Our target is a protein from Gemmatimonadota that contains a surface-adhesin protein E-like domain. The site we are looking at combines the face of several strands, the loops beside them and a small helical stretch, offering both nonpolar side chains and exposed backbone.

The target sequence is: MRAHHLLALLPLLAGASASAQTKGKSTAQPRWLEIGKTVVGNPVYLDRRTMTTKGGIITATLRVAFVKPVRTARGELTSSRTIIMVDCAKRELAVKENWYYHDEKANRVYEHKVVGQPGFAKAFEGSMQGVAVAHLCAR

The binder is a nanobody, which starts as: QVQLVESGGGLVQPGGSLRLSCAASRSISGIAAIGWYRQAPGKERESVASHRRGKPPKYADSVKGRFTISRDNAKNTVYLQMNSLKPEDTAVYYCTTLDSLIAFQSWGQGTQVTVSS

Computed backbone of the complex, before any changes:
Amino acid sequence: MRAHHLLALLPLLAGASASAQTKGKSTAQPRWLEIGKTVVGNPVYLDRRTMTTKGGIITATLRVAFVKPVRTARGELTSSRTIIMVDCAKRELAVKENWYYHDEKANRVYEHKVVGQPGFAKAFEGSMQGVAVAHLCAR
Amino acid sequence: QVQLVESGGGLVQPGGSLRLSCAASRSISGIAAIGWYRQAPGKERESVASHRRGKPPKYADSVKGRFTISRDNAKNTVYLQMNSLKPEDTAVYYCTTLDSLIAFQSWGQGTQVTVSS
């Protein structure tokens, strides 16, 4: 079957701003929503609390956990975070900013990159970027 | 994060040829996919060629039959052979790869191709 449309009727619910007050115990409401896995099995998480949409462009932060740590000359990488922009009309994605971590919980950053001129492009299926487009642009 | 560096761009006459190279800063063995994009001044970045392992290469209609994407895993290098170049091929060309280890798509910094008489 060729790519067929997800027949999700996605009414844009103009959500009222969420309550500013903490609801107390939200231990069953994780910050990071798993939205899929890459082709190599790494889970991809979305920070829905900071996701915004402006002019048809979604800005969001993703986190990827590496099921197998990546070895480098300066130690192991265990996860990444990426700020992305997504244009669902074109199904394209741009990366604004990316971090790789030795240990994300301890905020031990291996590498941090800010993209000065983010360019929109189609994402490869099975990439972290492709998982994000598929999830965010589902209809 | 893999750093990709494009080279082989330059000034060429219409009808000429160029071979672009894209070298990775570390091994790209296990690359799941490769691609080339271009951006002309004032234009959006557009896909030119892509190749996912195990599937046929894909090309933009404007370059089919003139451009060929390839790779050499032993040299950690991705190529774009560009034949029969036209002035509309003038752009900054960027390579992209999908890493098999973490499935992160990376882009290079670009190389300028100018086709003019």

Numbering runs sequentially along each chain and follows no antibody scheme. Every structure and binding outcome here comes from computation, and none has been measured.

At the start, the binder's CDR3 loop supplies much of the interface. Its Ile102 and Phe104 lie against the strands, while its Leu98, Ala103 and Gln105 meet the target segment from Lys122 to Gln129. Target Phe124 is surrounded by several binder residues, and the binder's framework joins in through Tyr37, Glu44 and Trp107. We compare each mutant with the parent sequence, meaning the best design up to that point.

We begin with p.Ala33Pro, p.Ser100Ile and p.Phe104Leu. The binder's Ala33 rests on target Phe124, its Ser100 grazes target Val40, and its Phe104 lies against target Asn98 and Met128. This mutant ranks lower. The proline and isoleucine keep the old contacts, while the leucine trades target Asn98 for Tyr100. Losing the aromatic ring may matter, but we cannot separate the three changes.

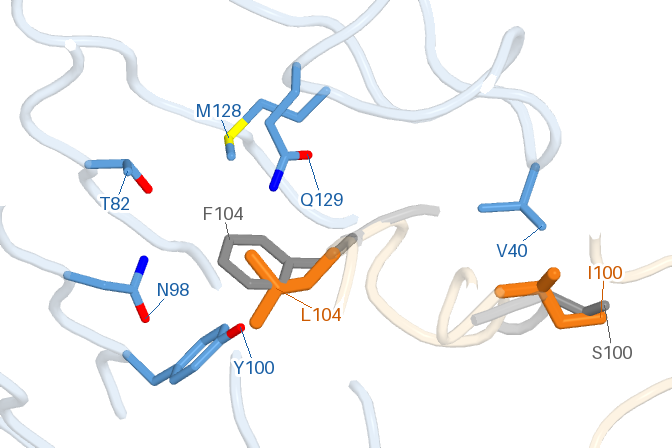
Here are p.Phe104Leu and p.Ser100Ile near target Val40, Asn98, Tyr100 and Met128, with old side chains gray, new ones orange and target residues blue. Each close-up shows one of several predicted models, with close polar atoms joined by dashes; the text follows the consensus of the predictions, so the two can differ.

Next come p.Leu98Gly, p.Ser100Val and p.Phe104Leu, revisiting two of those positions and removing the leucine that touches target Phe124 and Ser127. The result ranks far lower, and no reliable bound arrangement emerges. Glycine may both strip away nonpolar contact and loosen the loop, although it is not tested alone.

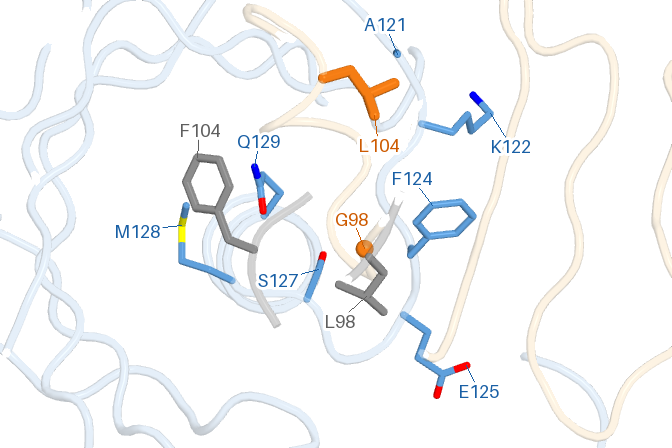
Laid onto the earlier pose, p.Phe104Leu and p.Leu98Gly appear beside target Phe124, Ser127 and Met128.

In CDR1, p.Ile34Ala shortens a residue that only brushes target Phe124. This mutant ranks higher and becomes the parent sequence. Alanine is just as marginal a contact, and elsewhere binder Gln1 picks up target Glu111. The contacts hardly explain the gain; perhaps a smaller side chain lets the nanobody's own loops settle differently.

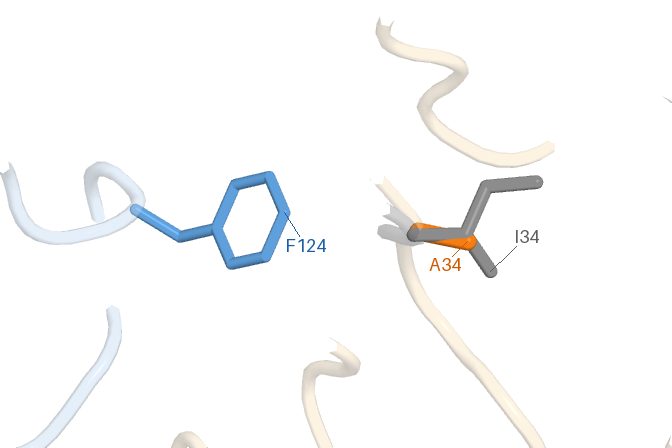
The change p.Ile34Ala is shown with target Phe124.

Now p.Phe104Leu comes alone, replacing a ring that currently touches target Asn98, Met128 and Gln129. It ranks far below the parent sequence. The leucine keeps target Met128 but otherwise turns to Phe66 and Tyr100, and binder Gln105 loses its hydrogen bond to the backbone of target Lys122. With these neighbors, leucine seems to seat the loop less well.

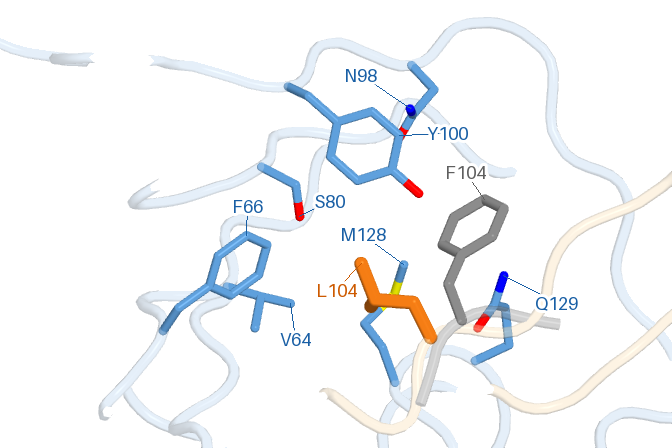
This view shows p.Phe104Leu among target Phe66, Asn98, Tyr100 and Met128.

The same ring, with the same contacts, is replaced in p.Phe104Pro. Again the mutant ranks far lower, this time without a dependable placement on the target. Proline restricts the backbone and lacks an amide hydrogen, which could disturb the backbone hydrogen bonds made by the binder residues on either side.

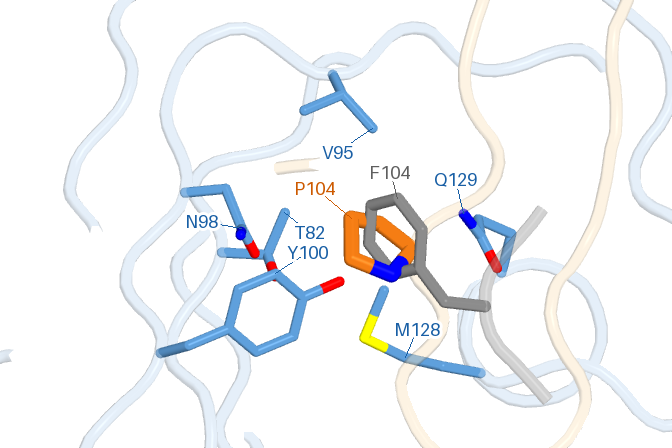
Target Val95, Asn98, Tyr100 and Met128 surround p.Phe104Pro.

One position along, p.Gln105Glu alters a residue that hydrogen-bonds to the backbone of target Lys122 and Phe124 and lies against Ala123 and Phe124. The ranking falls sharply. Glutamate preserves the packing and the bond from its own backbone to target Gln129, but the side-chain hydrogen bonds vanish. The likely reason is that glutamine's amide can donate to backbone carbonyls, whereas a carboxylate of nearly identical shape cannot.

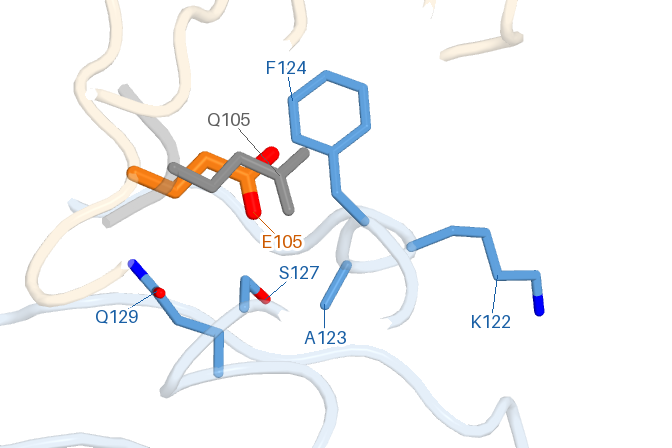
We see p.Gln105Glu beside target Lys122, Ala123, Phe124 and Gln129.

With p.Gln105Arg, that backbone-binding glutamine gives way to a positive side chain. This too ranks far lower, and the complex cannot be modelled with confidence. Arginine can donate hydrogen bonds, so donors alone appear insufficient; length and neutrality probably count as well.

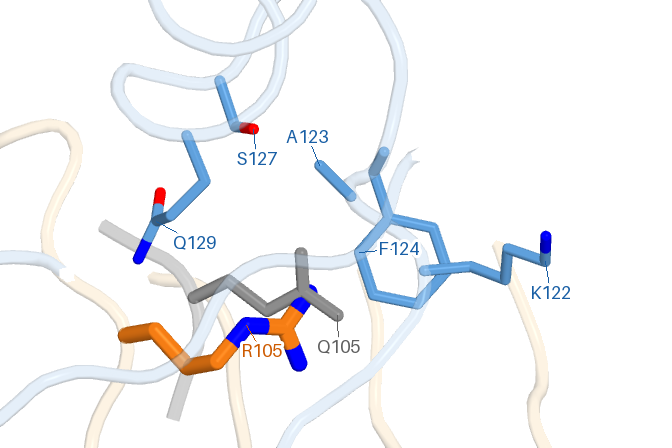
The change p.Gln105Arg is drawn with target Lys122, Phe124 and Ser127.

Then p.Ile102Thr puts a smaller, more polar residue where isoleucine meets target Phe66 and Tyr100. It ranks higher, and we carry it forward. Threonine keeps both aromatic partners and adds target Val70. Binder Arg45 gains a hydrogen bond to the backbone of target Phe120, binder Gln1 moves from target Glu111 to Asn98, and binder Phe104 leaves target Gln129. A compact branched residue may allow a better overall fit.

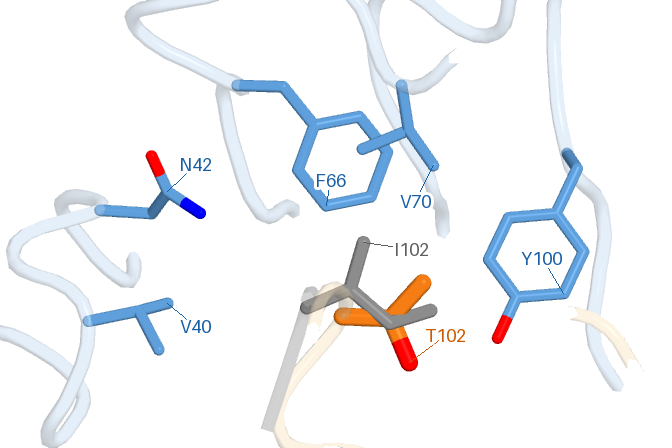
Here p.Ile102Thr sits near target Phe66, Val70 and Tyr100.

Consider p.Leu98Gln, p.Ala103Pro and p.Gln105Leu together. The original leucine and glutamine both contact target Phe124, while the alanine touches target Thr38 and pairs backbone to backbone with target Met128. This mutant ranks much lower and has no convincing bound structure. Any of the changes could be responsible, since they remove a nonpolar side chain, a backbone amide hydrogen and a side-chain donor.

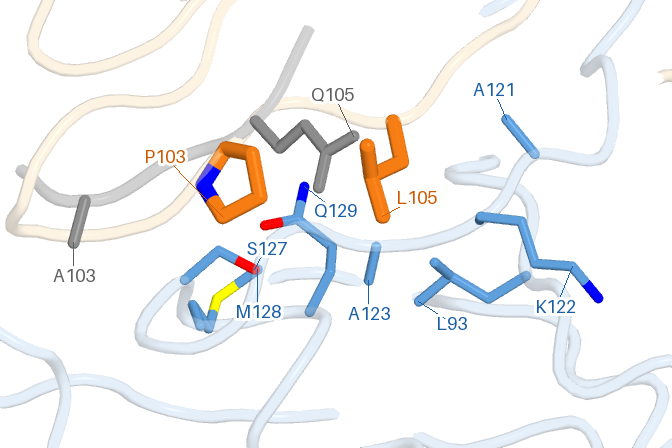
Superimposed on the earlier pose, p.Gln105Leu and p.Ala103Pro are shown with target Lys122, Met128 and Gln129.

Another mutant combines p.Arg26His, p.Thr97Leu and p.Leu101Trp. The arginine forms a salt bridge with target Glu111, the threonine skims target Phe124, and the leucine rests on target Val70. The combination ranks lower. Tryptophan adds target Val40 and a backbone hydrogen bond to target Asn42, and the new leucine stays peripheral. Histidine has no stable partner, however, and binder Arg45 loses its bond to target Phe120. The polar losses may outweigh the added packing.

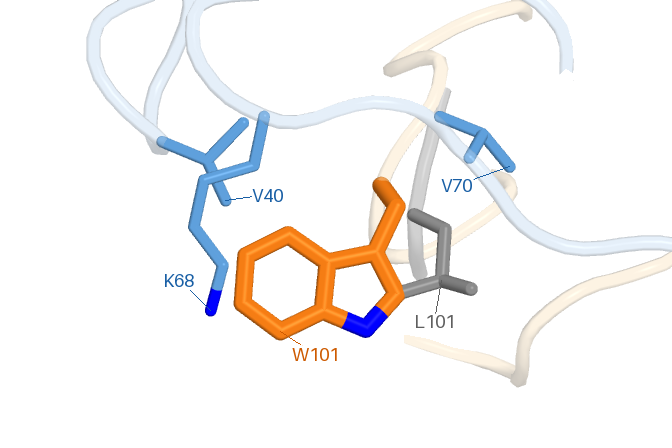
The change p.Leu101Trp appears with target Val40, Lys68 and Val70.

Now take p.Gly35Asn, p.Leu98Ile and p.Phe104Tyr. The glycine scarcely reaches target Phe124, the leucine covers target Phe124 and Ser127, and the phenylalanine meets target Val95, Asn98 and Met128. This set ranks below the parent sequence. Asparagine now contacts target Phe124, but isoleucine lets go of it, and tyrosine loses target Val95. Binder Arg52 also loses its bond to the backbone of target Glu125. Even conservative swaps may upset the fit, though none is isolated here.

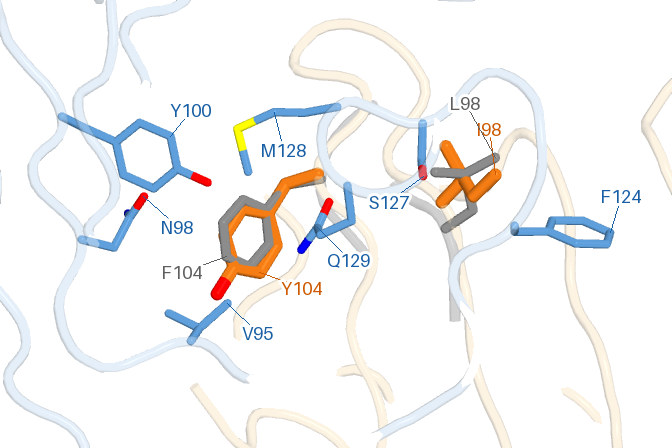
Target Val95, Asn98, Phe124 and Ser127 frame p.Phe104Tyr and p.Leu98Ile.

The single change p.Ala103Ile enlarges the residue that touches target Thr38 and bonds to the backbone of target Met128. It ranks far lower. Isoleucine keeps those interactions and adds target Val39, Val40 and Ser127, yet binder Gln1 loses target Asn98 and binder Arg26 loses its salt bridge. Bulk here may push the rest of the nanobody out of position, so more local contact need not mean a better design.

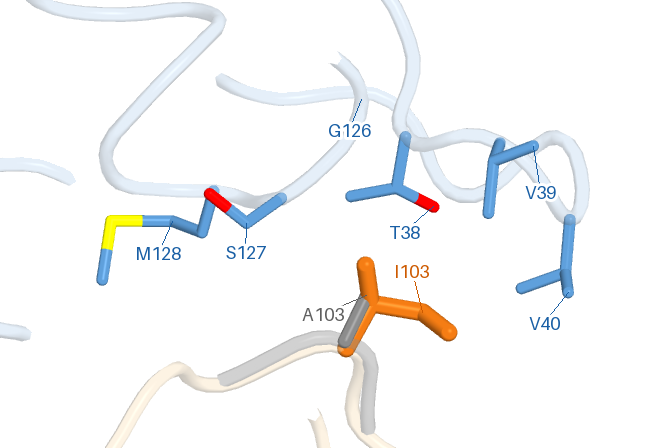
We see p.Ala103Ile among target Thr38, Val39, Val40 and Met128.

Next are p.Ile28Met, p.Ala34Val and p.Leu101Val, at residues that respectively contact target Tyr100, brush target Phe124 and lean on target Val70. The mutant falls far down the ranking. Methionine finds no lasting contact, both valines keep the earlier ones, and binder Gln105 loses its bond to target Lys122. Restoring bulk at binder position 34 might undo the earlier benefit, but the other changes are suspects too.

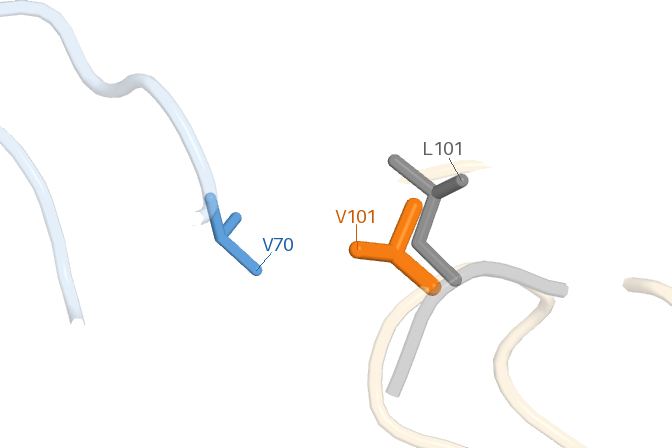
This view shows p.Leu101Val beside target Val70.

With p.Leu98Arg, a charged side chain replaces the leucine lying on target Phe124 and Ser127. The mutant ranks far lower, leaving its position on the target uncertain. Together with the mutants carrying glycine, glutamine and isoleucine here, this suggests a preference for leucine's particular nonpolar shape.

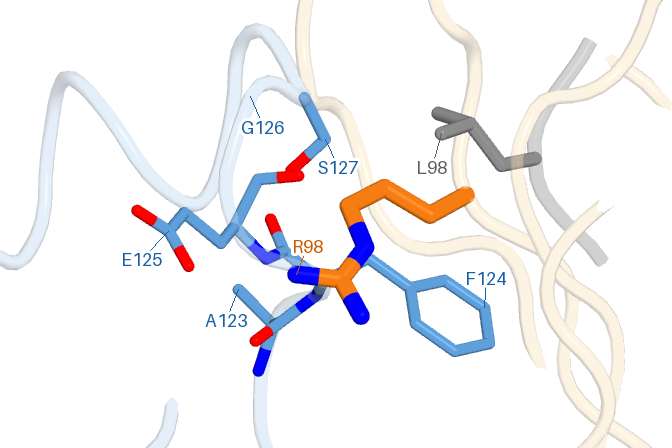
Placed on the earlier pose, p.Leu98Arg is drawn with target Phe124, Glu125 and Ser127.

We turn to p.Ala32Leu, p.Ala103Gly and p.Phe104Leu. Binder Ala32 has no regular partner, binder Ala103 touches target Thr38 and bonds to Met128, and the phenylalanine sits on target Val95, Asn98 and Met128. This mutant ranks higher and becomes the parent sequence. Its Leu32 grazes target Val39 and Val40, its Gly103 keeps the backbone bond, and its Leu104 contacts target Val64, Tyr100 and Met128. The backbones of binder Leu101 and Thr102 now bond to target Asn42, although some contacts go, including the salt bridge from binder Arg26.

Remember that p.Phe104Leu alone ranks far lower in an earlier background. Perhaps the adjacent glycine lets the loop accommodate leucine, but binder Leu32 and the inherited Thr102 could also contribute.

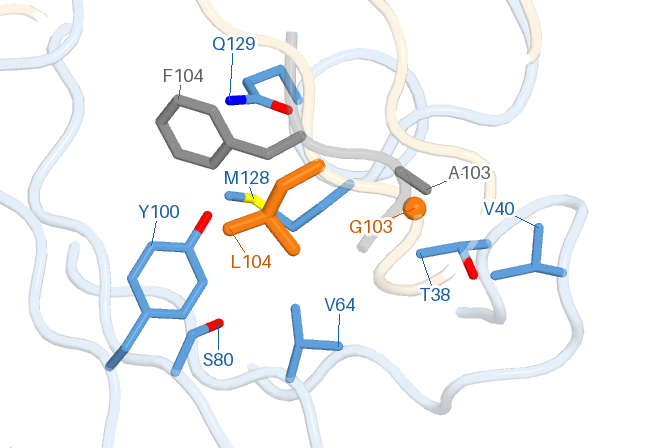
Here are p.Phe104Leu and p.Ala103Gly with target Thr38, Val64, Tyr100 and Met128.

On that background come p.Leu98Ile, p.Thr102Asp and p.Leu104Pro. Binder Leu98 covers target Phe124 and Ser127, the threonine engages target Asn42 and Phe66, and binder Leu104 meets target Val64, Tyr100 and Met128. The result ranks much lower, and the nanobody shifts. Isoleucine retains only target Phe124, aspartate bonds to target Thr38 and Asn42, and proline moves to target Val95 and Asn98. Binder Gly103 loses its backbone pairing with target Met128, suggesting that the loop has slipped out of register.

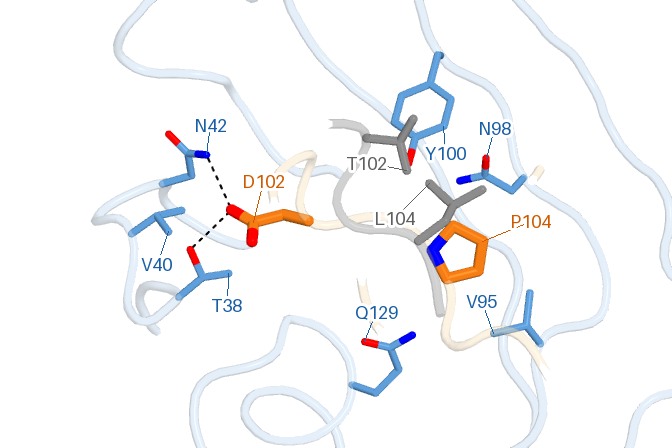
With the old binder laid onto the new pose, p.Leu104Pro and p.Thr102Asp appear near target Thr38, Asn42, Val95 and Asn98.

Now we have p.Ile28Val, p.Ala34Ser and p.Thr102Asn. The isoleucine currently touches target Thr72, the alanine skims target Phe124, and the threonine engages target Asn42 and Phe66. This mutant ranks about level, so the parent sequence stays. Asparagine and serine reproduce the old contacts, while valine loses its hold. Binder Leu101 also loses target Asn42 and Val70, and binder Tyr37 its bond to target Lys122. Those interactions may be dispensable here, and modest, neutral residues seem tolerated at binder positions 34 and 102.

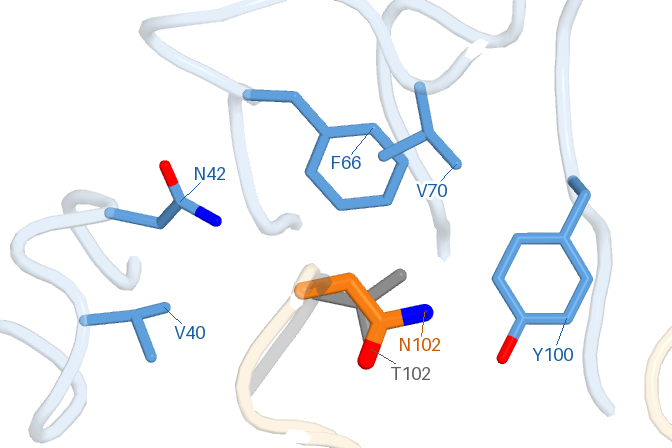
The change p.Thr102Asn is shown with target Asn42, Phe66 and Val70.

The changes p.Asp99Leu, p.Leu101Met and p.Gly103Asp replace an aspartate grazing target Val40, a leucine engaging target Asn42 and Val70, and the glycine paired with target Met128. Together they rank far lower. The new leucine makes no steady contact, methionine keeps only target Val70, and the new aspartate adds bonds to target Thr38 and Asn42. Meanwhile binder Thr102 loses target Asn42 and Phe66, and binder Leu104 loses target Val64. The aspartate may compete with the loop's backbone for target Asn42, though its effect is not isolated.

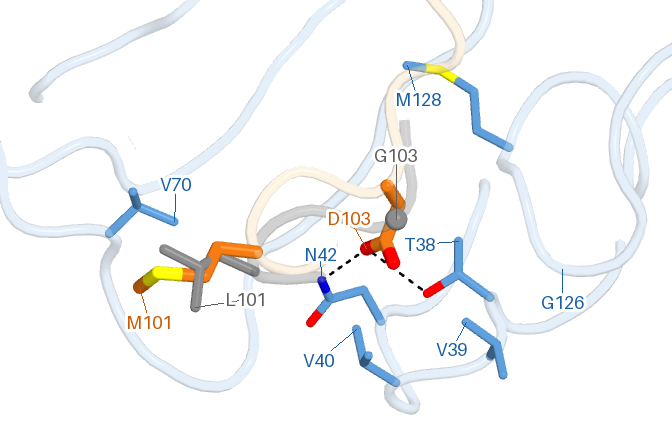
Target Thr38, Asn42, Val70 and Met128 accompany p.Gly103Asp and p.Leu101Met.

The best design overall therefore carries p.Ala32Leu, p.Ile34Ala, p.Ile102Thr, p.Ala103Gly and p.Phe104Leu. It ranks far higher than the starting nanobody, and its interface is predicted with confidence.

Its sequence is: QVQLVESGGGLVQPGGSLRLSCAASRSISGILAAGWYRQAPGKERESVASHRRGKPPKYADSVKGRFTISRDNAKNTVYLQMNSLKPEDTAVYYCTTLDSLTGLQSWGQGTQVTVSS

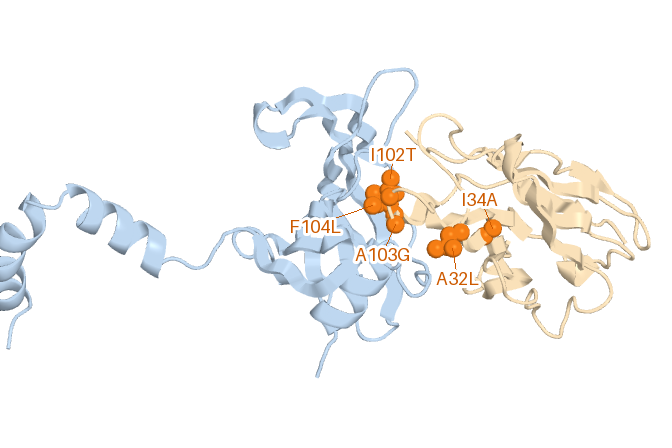
The whole final complex has the target in pale blue and the binder in pale orange, with side chains that differ from the start as orange spheres.

So what does this target want from a binder? The predictions favor a CDR3 that covers target Phe124 and hydrogen-bonds to the nearby backbone. That means leucine at binder position 98 and glutamine at 105, whose bond to target Phe124 persists in the best design even though its bond to Lys122 does not. Around them, binder Ala33 and Thr96 help enclose target Phe124, binder Tyr37 and Trp107 cover target Ala121, and binder Glu44 pairs with target Lys90, although none of these is tested alone.

The predictions also favor small residues at binder positions 34 and 103, and a compact, neutral, polar one at 102. Binder position 104 needs a hydrophobic side chain against target Met128, chosen together with its neighbors: phenylalanine in the earlier loop, leucine alongside binder Leu32, Thr102 and Gly103. They disfavor arginine at binder position 98, either charge at 105, bulk at 103 and proline at 104, along with added contacts that come at the expense of the loop's backbone hydrogen bonds.